Interviewer: The target is a GntR family transcriptional regulator from an unclassified Microbacterium: MPALSVRTVSLVDAVAESLRLAIINAEYEPGSPLTEVRVSEDFGVARSTAKAAVERLVAAGFLERSPHRSAQIPLLTEKDVVDLYETRQIIEGAAVRLSAASGKPPSAAEKAETELINAAVRGDRDAVATADVAFHTALVEAAGLSNLADLHAMLMGRAHIAMVQVQRRNPDGAHRSHSEHEKILAAIRDGDADAAAQALSQHLSRAQADFRRGGSD

The starting minibinder is: MKIIINHTRDLADKLARQPGLEKQAEQVYAIADFFAQNPVPKEAAVLLLPALLANYKAGELTPEVIEALAEQFEKRAGVSGLREKVRRIGQ

The two are predicted to dock like this:
């Protein structure tokens, strides 16, 4: 019989995860500052722990920081969403073209897509958003270019925030995303780089339109 | 503490909707209630939910794992009562 296995987390990891959940659930006001002092007080941890957690979230795109300013909760204006999705089309389009040359969809993207549908069936809108992020991340990682993956990762915290908001407002959208994701995977299986990039572009354009049509109010 | 309590209840809600995880859902609700009803150090409480999530994501969140995590929380927080409540629910 296997021994009891219990996963634990470091204090920095725990604070970072709790902050991530609070940010995607809009428990901090969008556009407001999130200081190390505030995090230290909110979670009862040392300033150095709060600093490390905030730095991780800035690196992952869940917080924004300008020089000489506190980190801020992202405020996703219409202009910000356009910028985000256009940038994603450039990075992800190049990545799927490279992946299509192999003719083999990344197993991590297929796994993420299976979880997306399972989450949709059980009505778990936040898990749908998480799986959607994982799908796109897997497509980019499969290109085998670590710098590209790092740059993409810097965007995806904000993309995750946007996706959670859309999924909460439009629960029927998951089956459409599934259909669109399957078209991308099929084009990769066919080895058709142009079709893969086009399917991805159409998917991201539709996703951007859903965010703008649903309103950020 | 409101953030931590709310997130703990959210996890319990997700567990309650899944067949075969009803005991775990009750255990996690008991954890959230304990946080709401007792003065506990925030540092100890902030560790517990992400550990629960890590085991859940691994497909390994059993009643025994939840009890072990409750015990670790009690030792760190300097409190008692949660582990036993969680143990009874898991039996």

Designer: All structures and binding effects here are computed by a model, not measured.

Interviewer: The first mutant has N to K at position 55, in the binder's helix 3. The asparagine rests against target R7 and hydrogen-bonds to its backbone. What happens?

Designer: Predicted affinity falls, so the starting design remains the incumbent. The lysine finds no lasting partner, and binder A54, A58 and E60 all lose hold of target R7. A positive charge beside that arginine probably pushes it away.

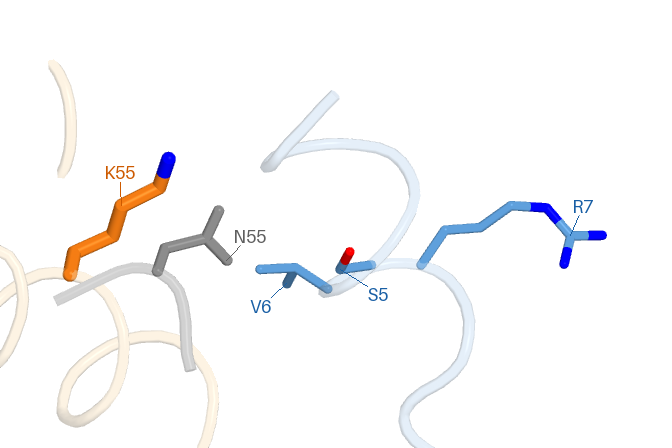
N to K at position 55 near target S5, V6 and R7, with the old side chain gray, the new one orange and target residues blue. Throughout, dashed lines are the polar contacts of just the one model drawn; the text goes by what most predictions agree on, which may be fewer bonds.

Interviewer: In helix 4, binder V65 touches target L4 and V6. What about V to P at position 65?

Designer: That lowers predicted affinity, and valine stays. Proline reaches the same residues, so the contacts don't explain it. Lacking a backbone amide hydrogen, it may unsettle the helix.

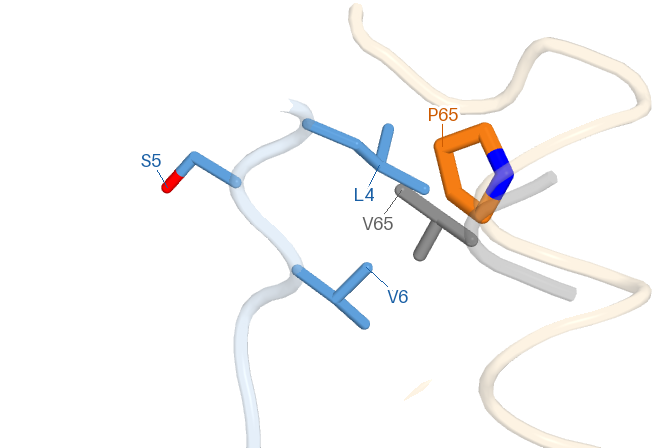
V to P at position 65, with target L4, S5 and V6.

Interviewer: Binder E60, in a loop, forms a salt bridge with target R7. How does E to N at position 60 fare?

Designer: The incumbent stands, because predicted affinity falls. Asparagine hydrogen-bonds to the backbone of target S5 instead, and binder A54 slips off target R7. The neutral bond seems a poor trade for the charge pair.

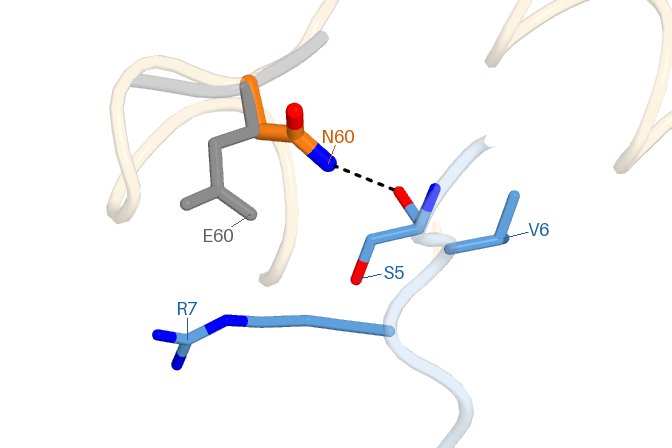
E to N at position 60, beside target S5, V6 and R7.

Interviewer: Next is E to L at position 43, in helix 3. The glutamate touches target L11 and shares a backbone-to-backbone hydrogen bond with target F43.

Designer: Predicted affinity falls sharply, and the edit is dropped. Leucine still touches target L11, but the backbone bond disappears, as does binder A54's contact with target R7. New contacts from binder H7 to target N25 and binder V46 to target A14 don't compensate. The missing backbone bond is the likeliest cause.

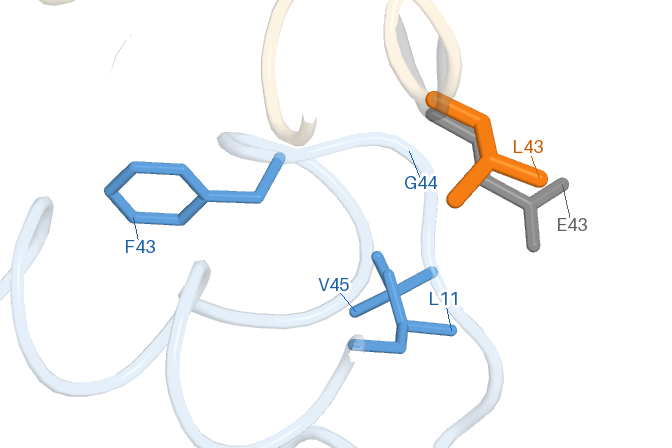
E to L at position 43, with target L11, F43, G44 and V45.

Interviewer: Binder A68, in helix 4, only grazes target L4 and V6. What does A to V at position 68 do?

Designer: Predicted affinity hardly moves, so alanine stays. Valine does settle against target V6, but that extra contact apparently adds little.

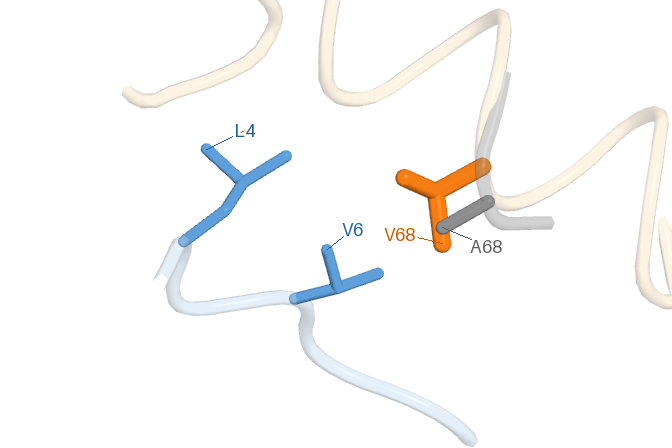
A to V at position 68, near target L4 and V6.

Interviewer: In helix 1, binder H7 lies against target L21, A22 and E27, hydrogen-bonding to the glutamate. And H to Q at position 7?

Designer: Predicted affinity rises, and this mutant becomes the incumbent. Glutamine shifts to target S18, touching it and hydrogen-bonding to both its side chain and its backbone. A flexible amide that can donate and accept bonds probably fits this polar spot better than the ring.

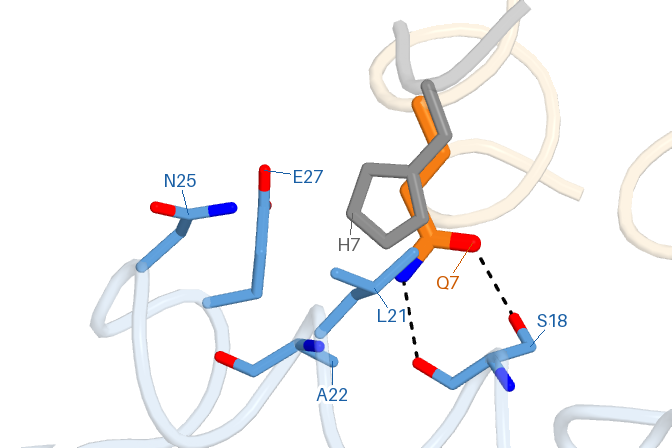
H to Q at position 7, with target S18, L21, A22, N25 and E27.

Interviewer: In that incumbent, K14 on helix 1 makes salt bridges with target D124 and D126 and leans on the latter. What follows from K to H at position 14?

Designer: A fall in predicted affinity, so lysine is retained. Histidine just brushes target R122, and binder Y56 loses its hydrogen bond to target D124, although binder R17 picks up a salt bridge there. Shorter and mostly neutral, histidine presumably serves this acidic patch poorly.

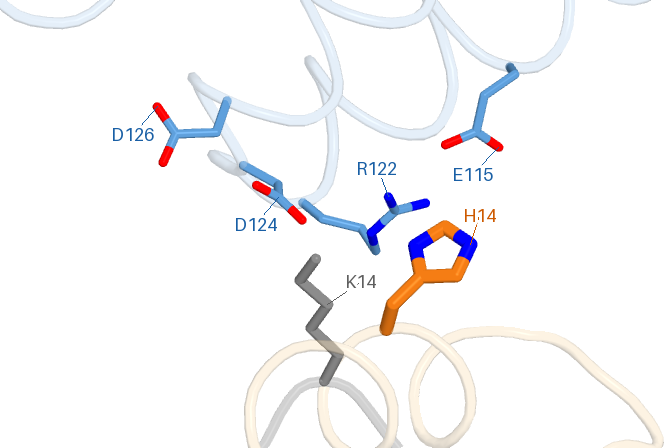
K to H at position 14, with target E115, R122, D124 and D126.

Interviewer: Binder L69, in helix 4, sits against target V6. How about L to F at position 69?

Designer: This mutant's predicted affinity falls, and it is set aside. The ring still meets target V6. Binder I3 gains contact with target F43 and binder R17 bonds to the backbone of target G123, while binder P50 leaves target E17. The extra bulk may shift how the binder sits.

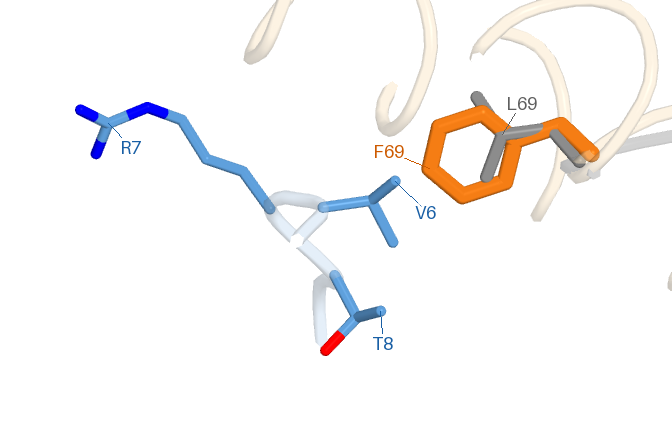
L to F at position 69, beside target V6, R7 and T8.

Interviewer: On the same helix, E64 touches target L4. What comes of E to D at position 64?

Designer: Essentially the same predicted affinity, so the incumbent holds. Aspartate still reaches target L4, and binder I3 adds a contact with target F43. Side-chain length seems unimportant here.

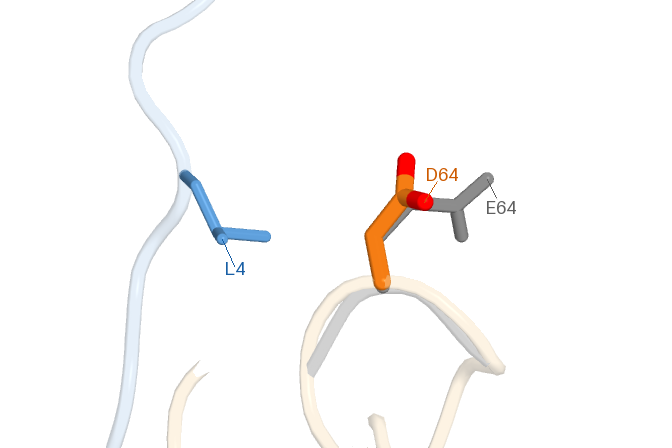
E to D at position 64, next to target L4.

Interviewer: Binder G90, in helix 5, has no consistent contact with the target. What about G to A at position 90?

Designer: Predicted affinity stays level, and glycine remains. Alanine doesn't engage the target either, which probably explains it, though binder R17 gains a hydrogen bond to the backbone of target G123.

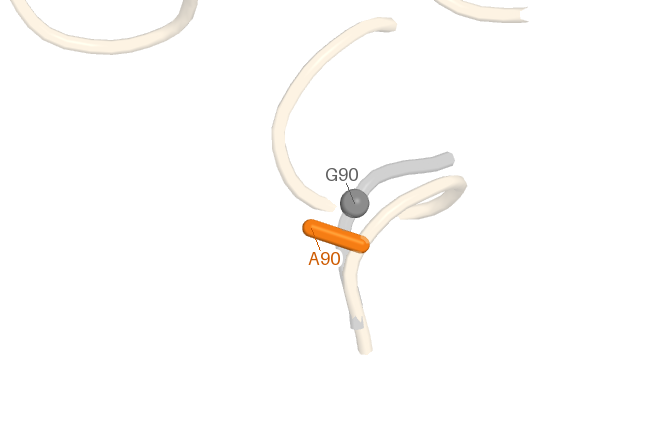
G to A at position 90, with no target residue close enough to draw.

Interviewer: Now K to P at position 42, in helix 3. The lysine hydrogen-bonds to the backbone of target E41 and lies along target F43 and G44.

Designer: Here predicted affinity falls, and the edit isn't kept. Proline touches target F43 and G44 but has no donor for that bond. Binder E43 also parts from target L11, and binder P50 from target E17, suggesting that the loosening spreads along the helix.

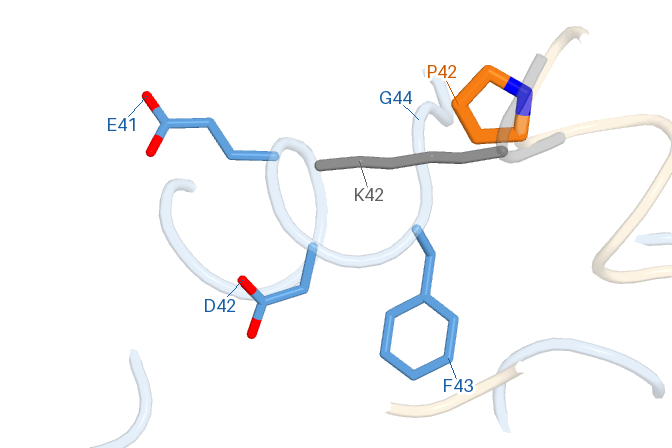
K to P at position 42, with target E41, D42, F43 and G44.

Interviewer: Farther along helix 3, binder P50 contacts target A14 and E17. What does P to G at position 50 give?

Designer: A rise in predicted affinity, and a new incumbent that also carries Q7. Glycine only skims target V9 and A14, but binder I3 and I4 now meet target F43, and binder Q7 reaches target L21. Binder K14 gives up target D126. Removing a mid-helix proline may relax helix 3 and let helix 1 sit closer.

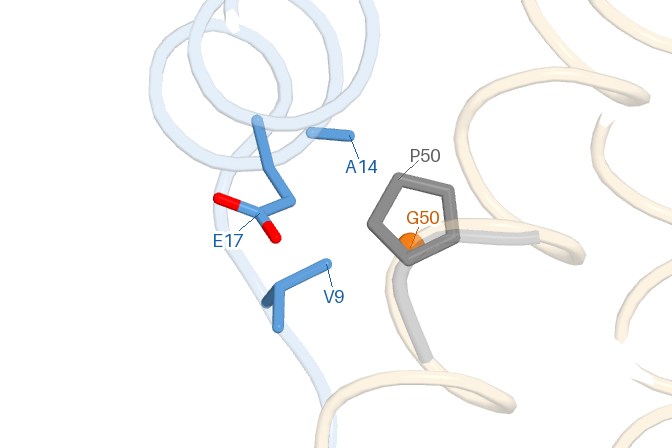
P to G at position 50, near target V9, A14 and E17.

Interviewer: So binder I4, in helix 1, now touches target F43. How does I to V at position 4 compare?

Designer: It leaves predicted affinity about where it was, and isoleucine stays. Valine keeps the contact, and binder L47 gains one with target V9. The smaller hydrophobic group appears sufficient.

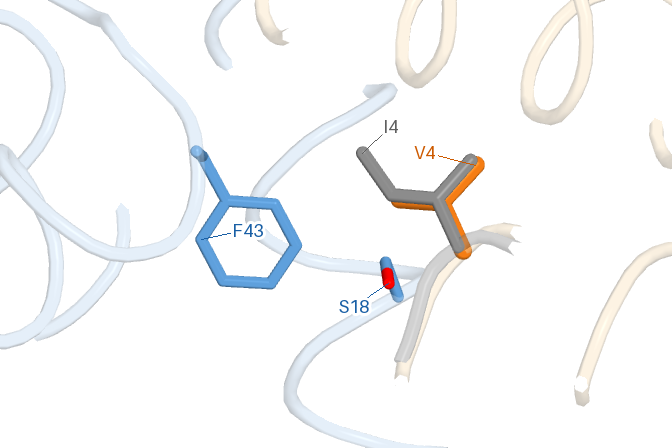
I to V at position 4, with target S18 and F43.

Interviewer: In the incumbent, E43 touches target L11 and V45 and has its backbone bond to target F43. What about E to F at position 43?

Designer: Predicted affinity is roughly unchanged, so glutamate remains. The new phenylalanine loses both packing contacts, and binder I3 comes off target F43, yet the backbone bond survives. That suggests the bond matters more than the packing.

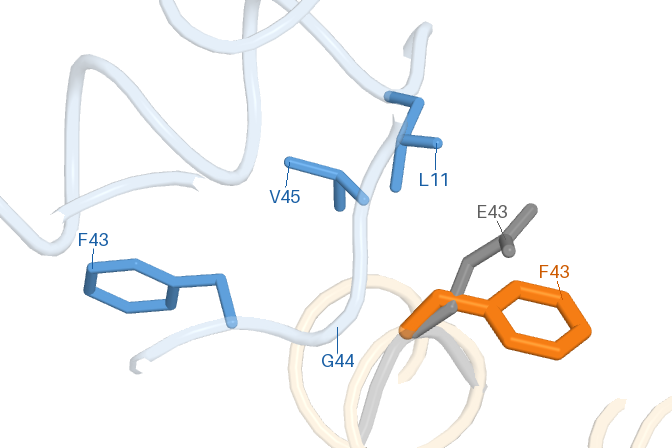
E to F at binder position 43, with target L11, F43, G44 and V45.

Interviewer: Then E to R at position 64, reversing the charge of the helix 4 residue that touches target L4?

Designer: No real change in predicted affinity, and none in the incumbent. Arginine scarcely reaches target L4, so neither that contact nor the charge seems to count for much.

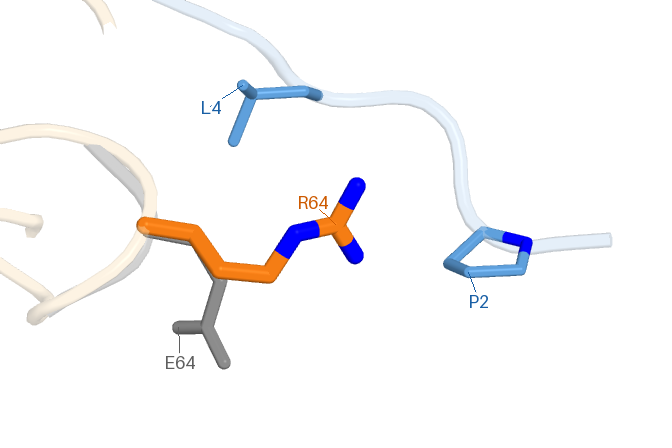
E to R at position 64, near target P2 and L4.

Interviewer: Another mutant has E to Q at position 43, neutralizing the glutamate that touches target L11 and V45 and bonds to the backbone of target F43.

Designer: Predicted affinity holds steady, and the edit isn't adopted. Glutamine keeps target L11 and the backbone bond, while binder L53 meets target L21. The charge looks dispensable. Of the replacements here, only leucine loses the bond, and the contacts don't reveal why.

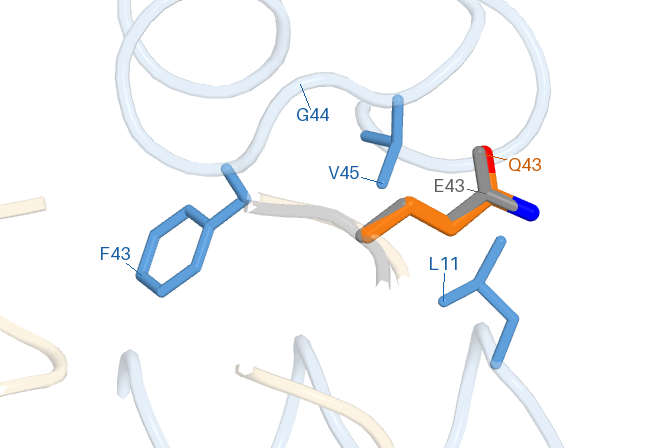
E to Q at position 43, beside target L11, F43, G44 and V45.

Interviewer: And A to L at position 68, where the helix 4 alanine lightly brushes target L4 and V6?

Designer: The mutant about matches the incumbent in predicted affinity, so alanine stays. Like valine, leucine rests on target V6, and again more hydrophobic bulk seems to bring little.

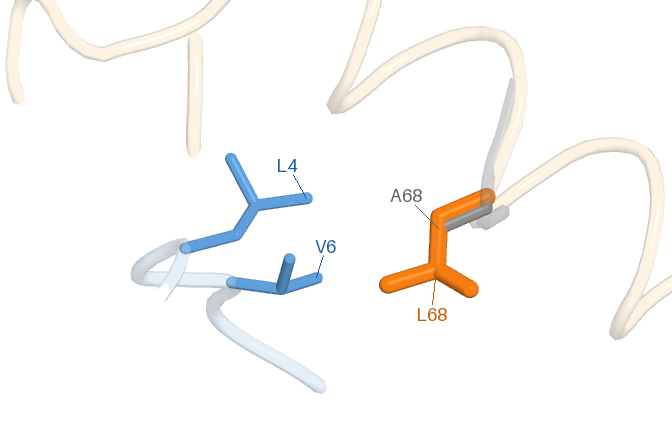
A to L at position 68, with target L4 and V6.

Interviewer: Which design is best overall?

Designer: The one carrying H to Q at position 7 and P to G at position 50. Its predicted affinity is far above the start's, and its interface is modelled with confidence: MKIIINQTRDLADKLARQPGLEKQAEQVYAIADFFAQNPVPKEAAVLLLGALLANYKAGELTPEVIEALAEQFEKRAGVSGLREKVRRIGQ

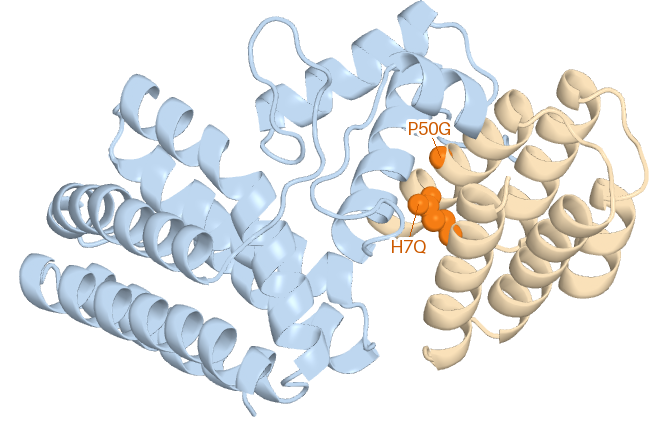
The whole final complex, with the target pale blue, the binder pale orange and side chains that differ from the start as orange spheres.

Interviewer: What does this target want from a binder?

Designer: On helix 1, the predictions favor glutamine at position 7 to bond with target S18, and a long, positive side chain at 14 facing target D124. Hydrophobic residues at 3 and 4 cover target F43, with either isoleucine or valine serving at 4.

On helix 3, they favor a hydrogen-bond donor at 42 for the backbone of target E41, a residue at 43 that preserves the backbone bond to target F43, and glycine over proline at 50. Target R7 is best served by binder N55 and a negative charge at 60, and target V6 by aliphatic side chains at 65 and 69. Binder positions 64, 68 and 90 tolerate the replacements seen without benefiting.

The predictions argue against proline at 42 or 65, lysine at 55, an aromatic ring at 69, giving up the charge pairs at 14 or 60, and above all leucine at 43.